# Reshaping a minibinder against a Halobacterium TrkA-N domain protein

Our target was a TrkA-N domain protein from Halobacterium.

Target sequence: MPDTTTTADTPTHAPTAVIGGGHTGHEVATRLLAYDSPVTHITTSPPPADTPDSLTVHVVPALDGTALRAVPGDRPHTVVVMCVDDANSLLVAQLARSRLDPTHLIVHITTPSRSPAFERLDADIITTPHALAAATVDSHPAPRASTHHSNENA

Starting binder: SLESVLDYVKEETEDEAEFEEFEEKLRRLMKEPNYRKALSELIEEMEEAIKSGEKVDESLLSSFKNIALFL

Backbone model:
């Protein structure tokens, strides 16, 4: 039955969840759809009207342990925590580690000096100032036309 | 109970003044509606770990101690 083999090597569809983040969290969740995993956004804000049908969105009153029950499956592959403030993110990230124990836990924080508080979570820590600085620099033109060579222009 | 969790943290904290500041901040945080439910859930996980007689997991203890520092 060779007709069904074109995607046989596609990874298992272990779910990914994005917790919070409002508009930024929605953008993260939408971009994660490109990775062939089911994506759920758990948020306190209604999603935009143009939200892809493939994105599952749960609107909840608060980001707490009850909200984590909306994460599908017993053990998600990736959980991204982007709550409104760093205290909420620490609470939710620890609950996610304790209750879901995802393979990858990513926590977004807004105040870089608070990073040490998250170090025991076995999580990838993304800080707003660092991420914005990196993206801003990456938008800078490549160094002085040295990207490939001017001799290709001849 | 909260008292049993606080007793555990007190034993894990060498500086009494540091513990007293932590307790005060934690009790204030528990009165905040935005955090109360999630914090109560974390306290319950601390209680269950303590009752089991096993060492409390380092991430759980660390997160619990650090949450009060955000206030």

Every structure and outcome here came from a model's prediction, and none from an experiment.

## Round 1

We began by altering the binder's fourth helix with Ser59→Arg and Asn66→Gln. Its predicted grip on the target was greatly loosened. Ser59 had hydrogen-bonded to the target's Gln94 and rested against its Arg120, while Asn66 had touched its Ala117. The variant found no convincing placement, perhaps because the new arginine brought bulk and positive charge beside Arg120. The starting design stayed as our reference, the best so far.

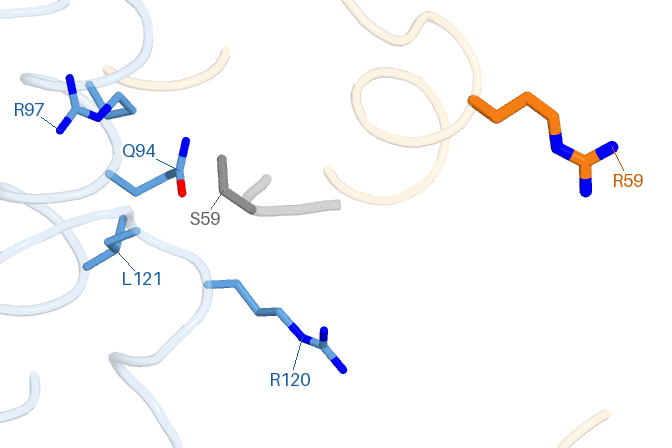
Ser59→Arg overlaid on the earlier pose near target Gln94 and Arg120, with the old side chain gray, the new orange and target residues blue. Only one of the repeated predictions is pictured each time, with dashes for its possible hydrogen bonds; the text goes by what most predictions agree on, which may be fewer bonds.

## Round 2

With Leu42→Tyr and Ser59→Arg, the binder was expected to bind far less tightly. Leu42, in the third helix, had leaned on the target's Gln94, the same residue Ser59 bonded to. Again the model could not settle on a complex. Arg59 was the common suspect, though the bulky tyrosine may have contributed.

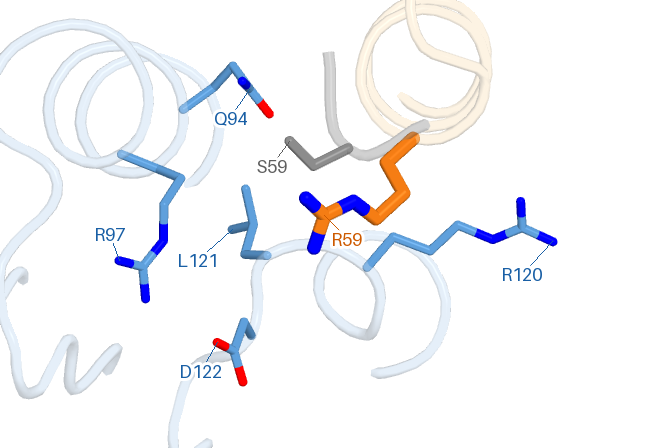
Ser59→Arg near target Gln94, Arg97 and Arg120.

## Round 3

Should Glu45→Asp and Ser59→Leu be made, the model said, recognition would deteriorate sharply. In the third helix, Asp45 kept the hydrogen bond to target Ser98 and the salt bridge to target Arg99. Leu59 still touched target Arg120 but could not hydrogen-bond to Gln94. The binder shifted, and its Tyr35, Ala38 and Leu60 lost contacts. Either the missing hydroxyl or the shorter acid could have moved it.

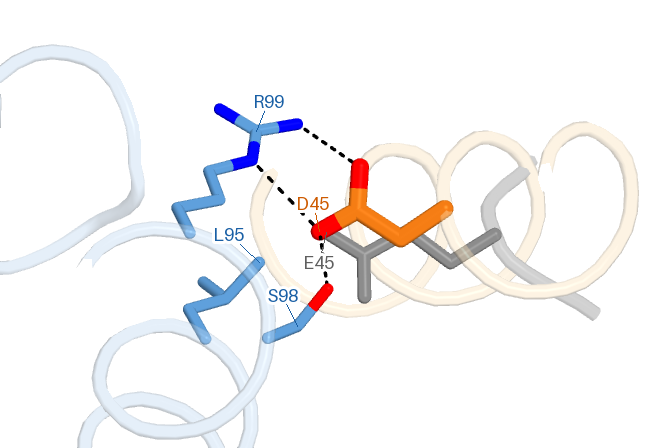
Glu45→Asp beside target Leu95, Ser98 and Arg99.

## Round 4

Next came Ser59→Gly with Asn66→Asp; predicted affinity fell far below the reference. No dependable pose emerged. Glycine removed the side chain that had bonded to target Gln94, and it tends to weaken helices, while Asp66 put a charge where asparagine had met target Ala117. Notice that every replacement for Ser59 lacked its hydroxyl, which suggested that this group mattered, although none was tested alone.

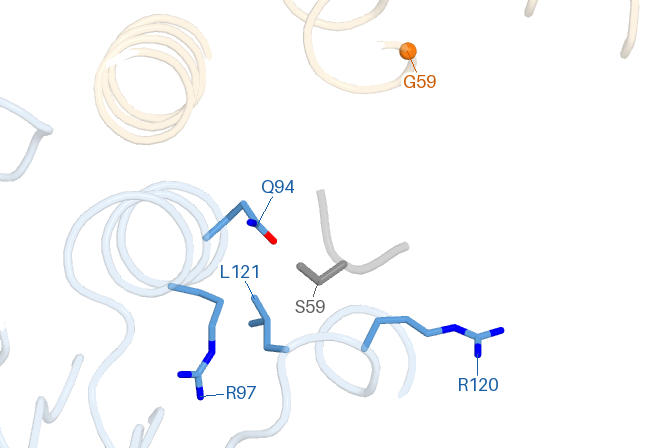
Ser59→Gly overlaid on the earlier pose near target Gln94 and Arg120.

## Round 5

The binder then received Lys37→Arg and Ser63→Thr, and its computed grip tightened. In the fourth helix, Thr63 preserved serine's hydrogen bond to target Gln94 and its contact with target Leu90, adding a methyl group that plausibly suited that leucine. In the third helix, Arg37 still lay against target Asp64 but lacked lysine's salt bridge there and its hydrogen bond to target Thr66.

Meanwhile, the binder's Leu42 gained contact with target Leu91 and Leu95, and its Leu60 backbone bonded to target Gln94. That closer fit may have outweighed the losses. Both swaps entered the reference.

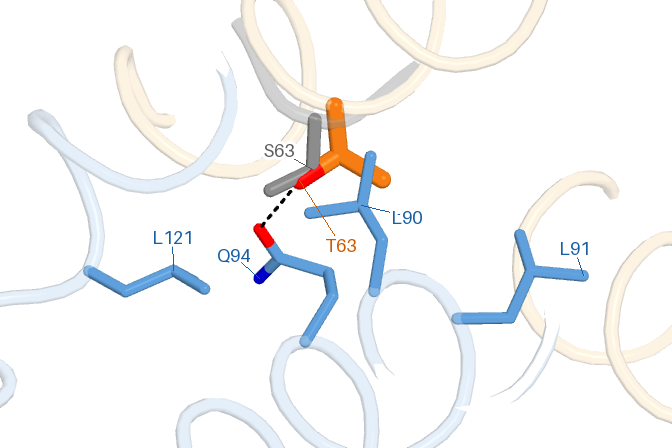
Ser63→Thr among target Leu90, Leu91 and Gln94.

## Round 6

With Glu41→Asp and Phe70→Leu, the binder was expected to bind more tightly. Asp41, in the third helix, kept the bond to the target's Gly65 backbone and touched its Leu95, though it remained near the like-charged Asp64. At the end of the fourth helix, Leu70 gave up phenylalanine's contacts with target Asp86, Ala117 and Phe118, but kept Ala87, Leu90 and Arg114, and its backbone now hydrogen-bonded to Arg114. Perhaps the smaller side chains seated better. We carried both forward.

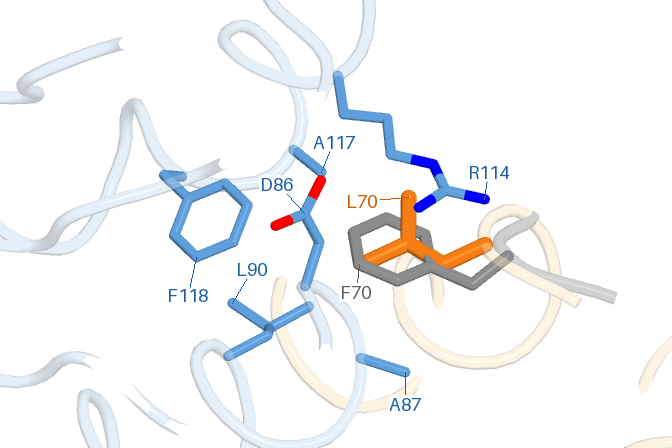
Phe70→Leu near target Ala87, Leu90, Arg114 and Phe118.

## Round 7

Were Ala38→Pro and Glu45→Asp made, predicted recognition would deteriorate severely. Ala38, early in the third helix, had only grazed the target around Asp64 and Leu91, whereas Glu45 had held its Ser98 and Arg99. The variant had no reliable pose to inspect. Proline restricts the backbone and aspartate shortens the reach, and this round could not separate those effects.

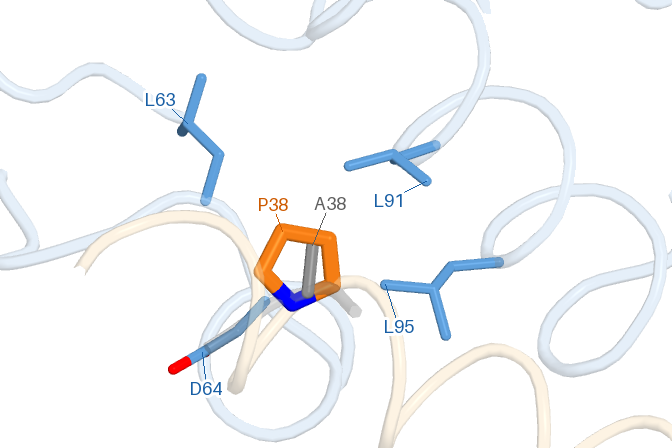
Ala38→Pro overlaid on the earlier pose near target Asp64 and Leu91.

## Round 8

We tried Asn34→His with Ala38→Ser; computed affinity dropped steeply relative to the reference. In the loop before the third helix, Asn34 had brushed target Asn88, but His34 hovered by target Ala62 and Asp64 instead. Ser38 pressed on Asp64. The whole binder moved, and its Arg37, Leu60 and Ile67 lost contacts, so changes at lightly touching positions apparently disturbed distant ones.

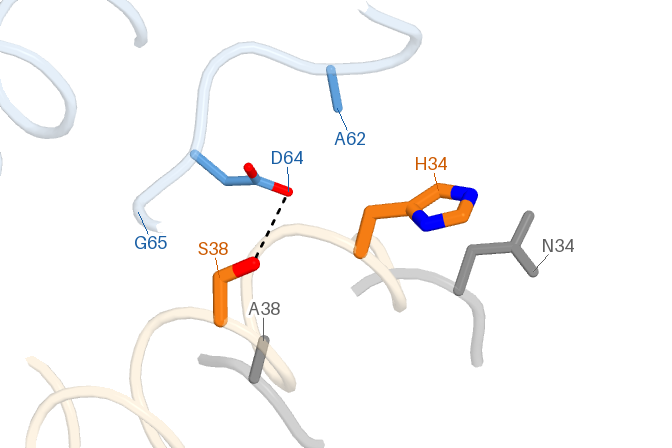
Ala38→Ser and Asn34→His near target Ala62, Asp64 and Gly65, with the old binder overlaid on the new pose.

## Round 9

The binder was altered by Tyr35→Phe, Glu45→His and Leu60→Val. Its modelled grip became much looser. In the loop, Phe35 lacked the hydroxyl that had bonded to target Asp85, and it lost touch with Leu91 too. His45 merely touched target Ser98, with no hydrogen bond and no salt bridge to Arg99. In the fourth helix, Val60 kept contact with target Gln94 but lost the backbone bond. Shedding these polar links together probably explained the fall.

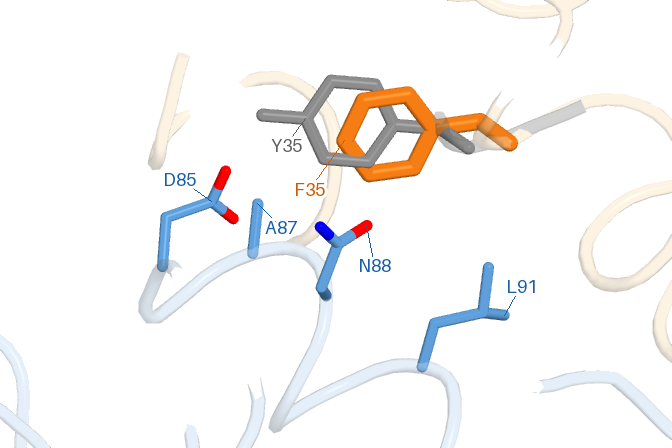
Tyr35→Phe beside target Asp85, Ala87, Asn88 and Leu91.

## Round 10

With Ala38→Pro, Leu60→Gln and Leu71→Gln, the binder was expected to hold the target more tightly. Pro38 sat against target Asp64 and Leu91, which alanine had only skimmed. Gln60 still touched target Gln94, without the backbone bond, and the terminal Gln71 brushed target Asp85 and Ala87, where leucine had made no lasting contact.

The binder's Asn34 also reached target Val84, and its Tyr35 and Ser59 gained bonds to the backbones of target Asn88 and Arg120 respectively, although Tyr35 and Leu42 lost some packing. Proline often suits the start of a helix and may have steadied the adjoining loop. Its acceptance here cast suspicion on Asp45 in round 7. All three swaps joined the reference.

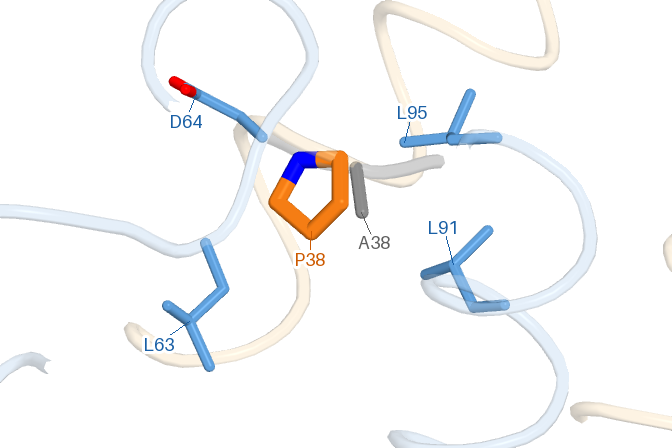
Ala38→Pro beside target Leu63, Asp64, Leu91 and Leu95.

## Round 11

Should Tyr35→Gln and Leu39→Glu be made, recognition was forecast to deteriorate badly. Tyr35 had rested on target Ala87 and Asn88 while bonding to Asp85 and the Asn88 backbone. Leu39, in the third helix, had covered target Leu91. No credible complex remained. Removing the ring and putting a charge against a leucine were both plausible causes.

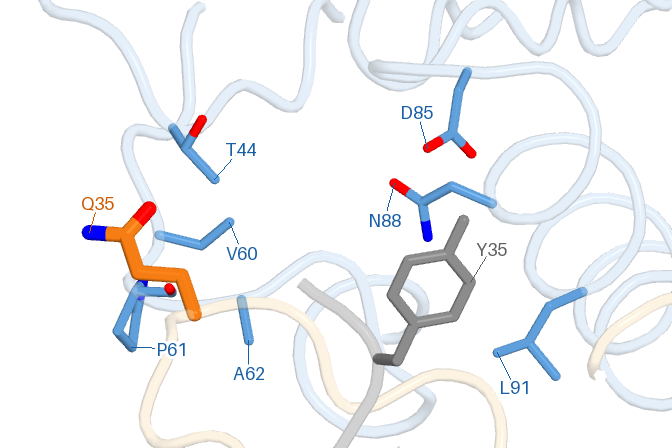
Tyr35→Gln overlaid on the earlier pose near target Asp85, Asn88 and Leu91.

## Round 12

The next variant carried Leu39→Tyr and Thr63→Ile; predicted affinity decreased greatly. Tyr39 kept contact with target Leu91 and bonded to the target backbone there and at Ala87. Ile63, lacking a hydroxyl, bonded to target Gln94 through its backbone and traded Leu90 for Leu95. The binder had slid, however, breaking the bond from its Tyr35 to target Asp85. The new bonds apparently did not make up for that displacement.

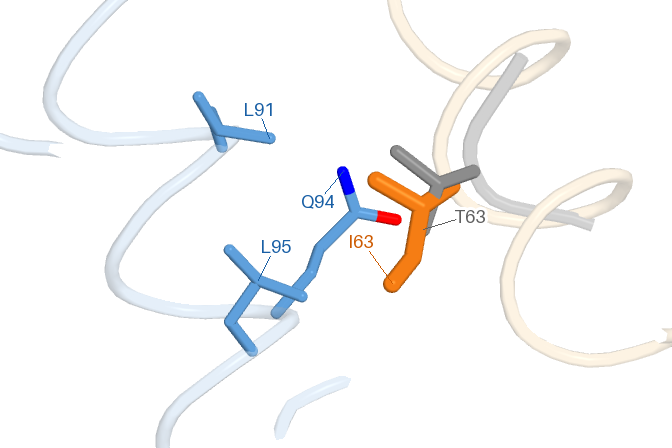
Thr63→Ile near target Leu91, Gln94 and Leu95, with the old binder overlaid on the new pose.

## Round 13

We changed the binder by Tyr35→Phe, Leu42→Val and Gln71→Met, and its predicted grip weakened drastically. The model could not place it with confidence. Gln71 had scarcely met the target, so the likelier costs were the tyrosine hydroxyl that bonded to target Asp85, as in round 9, and valine's shorter reach toward target Leu91.

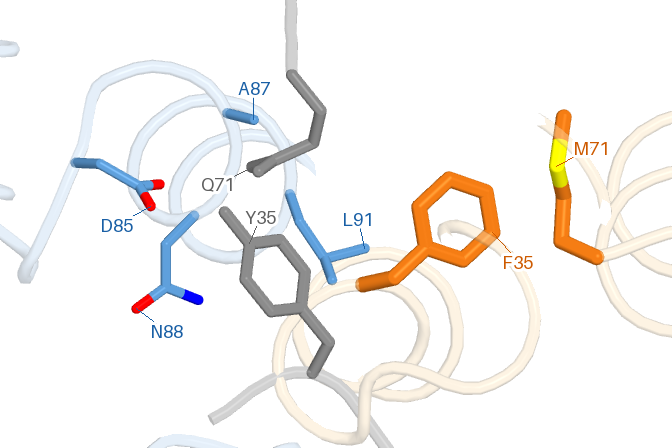
Tyr35→Phe and Gln71→Met overlaid on the earlier pose near target Asp85, Ala87 and Asn88.

## Round 14

With Arg37→Val and Leu42→Asn, much weaker binding was expected. In the reference, Arg37 now touched target Ala62 and formed a salt bridge with Asp64; valine merely touched Asp64. Asn42 exchanged packing on target Leu91 for a bond to its backbone and contact with Leu95. The binder's loop also lost its bonds to target Asn88. Giving up both a charge pair and a hydrophobic contact probably cost more than was gained.

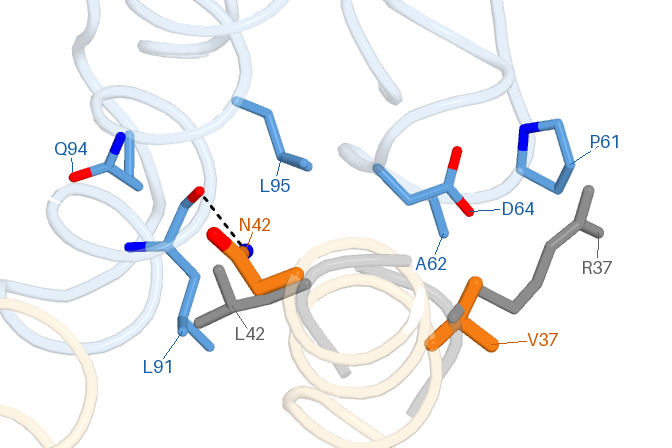
Leu42→Asn and Arg37→Val near target Ala62, Asp64, Leu91 and Leu95.

## Round 15

Were Pro38→Arg and Glu58→Ala made, the model expected recognition to deteriorate. Arg38 actually reached further than proline, bonding to target Asn88 and the Leu63 backbone and touching Leu95. But the binder's Asn34 and Tyr35 lost their bonds to Asn88, and Asn34 left target Val84. In the fourth helix, Ala58 hardly reached target Arg120, where glutamate had rested. The arginine may have gained its contacts at the loop's expense.

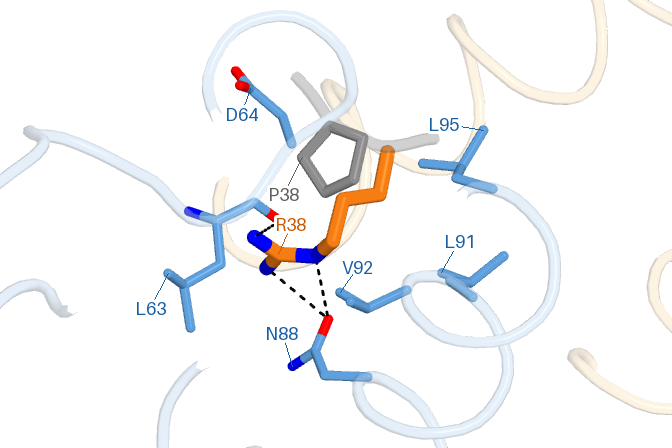
Pro38→Arg among target Leu63, Asp64, Asn88, Leu91 and Leu95.

## Round 16

Then came Tyr35→Trp, Arg37→Leu and Gln60→Val; computed affinity sank far below the reference. No trustworthy pose was found. Tryptophan lacked the hydroxyl that had met target Asp85, leucine could not pair with the charge of target Asp64, and valine put a helix-unfriendly side chain beside target Gln94. Any of these might have contributed.

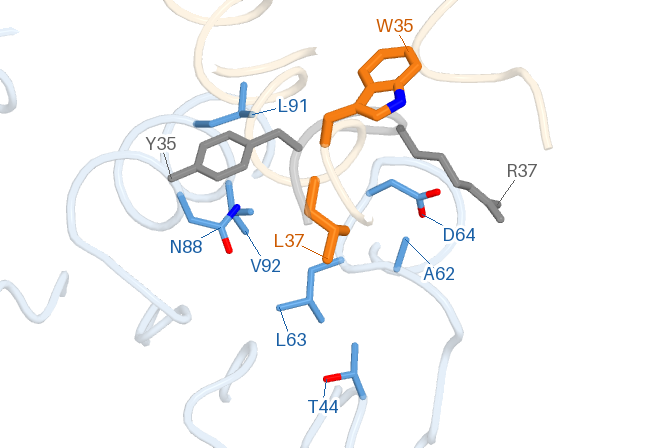
Tyr35→Trp and Arg37→Leu overlaid on the earlier pose near target Ala62, Asp64 and Asn88.

## Round 17

The binder was altered by Pro38→Lys and Ile67→Phe, and its predicted grip loosened. Lys38 only skimmed target Asn88 and Leu91, losing proline's contact with Asp64. In the fourth helix, Phe67 kept target Leu91 but exchanged Leu90 for Ala87. The same loop contacts vanished as in round 15, which supported the idea that proline helped hold that loop in place.

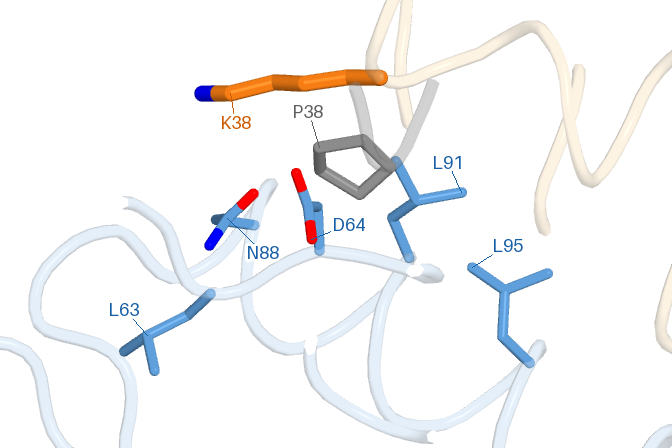
Pro38→Lys near target Asp64, Asn88 and Leu91.

## Round 18

With Leu42→Trp and Asn66→Tyr, the binder was expected to bind much less tightly. Large rings replaced the side chains that had touched target Leu91 and Ala117, respectively, and no stable placement was predicted. Crowding was possible, but smaller residues at position 42 had also fared poorly, so leucine's particular shape may have mattered.

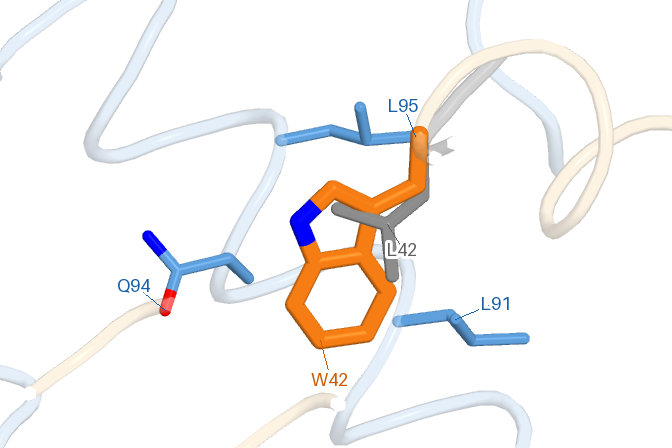
Leu42→Trp beside target Leu91, Gln94 and Leu95.

## Round 19

Should Arg37→Tyr, Leu39→Lys and Gln71→Glu be made, predicted recognition would deteriorate markedly. The model offered no believable complex. Tyr37 could not replace the salt bridge to target Asp64, Lys39 brought charge toward target Leu91, and Glu71 put an acid near target Asp85. Each looked unfavorable, but we could not apportion the blame.

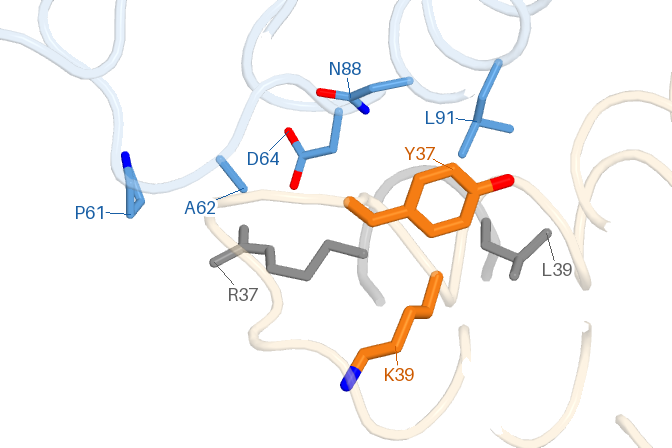
Arg37→Tyr and Leu39→Lys overlaid on the earlier pose near target Ala62, Asp64 and Leu91.

## The final design and what the target wanted

The best design overall came from round 10 and carried Lys37→Arg, Ala38→Pro, Glu41→Asp, Leu60→Gln, Ser63→Thr, Phe70→Leu and Leu71→Gln. It was predicted to bind far better than the starting design, with a confidently modelled interface.

Final binder: SLESVLDYVKEETEDEAEFEEFEEKLRRLMKEPNYRRPLSDLIEEMEEAIKSGEKVDESQLSTFKNIALLQ

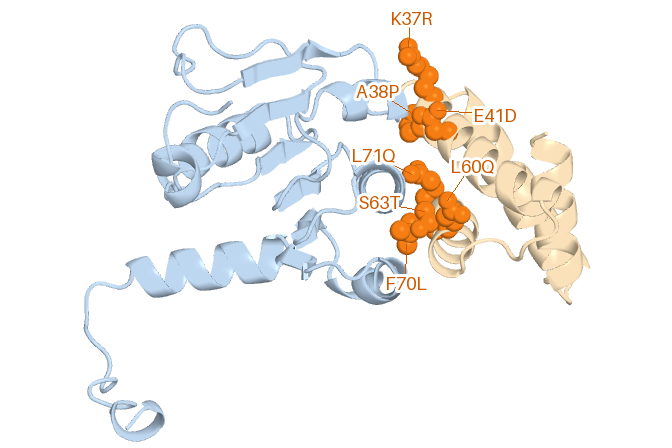
The final complex, with the target pale blue, the binder pale orange and side chains that differ from the start as orange spheres.

So what should we take away? Because swaps always came in groups, these lessons are inferences. At the center, the predictions favored medium-sized hydrophobic side chains: the binder's Leu39, Leu42 and Ile67 over the target's Leu90 and Leu91, with its Leu70 near target Ala87 and Arg114.

Around that patch, they favored well-placed polar groups. The binder's Tyr35 offered a hydroxyl to target Asp85, and its small Ser59 and Thr63 bonded to target Gln94. Its Arg37 paired with target Asp64, while its Glu45 and Asp41 met target Arg99. Proline at binder position 38 seemed to keep the neighboring loop against target Val84 and Asn88.

The predictions disfavored losing those hydroxyls, shortening or neutralizing Glu45, putting uncharged residues at 37 or long basic ones at 38, and bringing charges or large rings onto the leucine patch. Above all, they favored preserving the overall fit over adding contacts at any single position.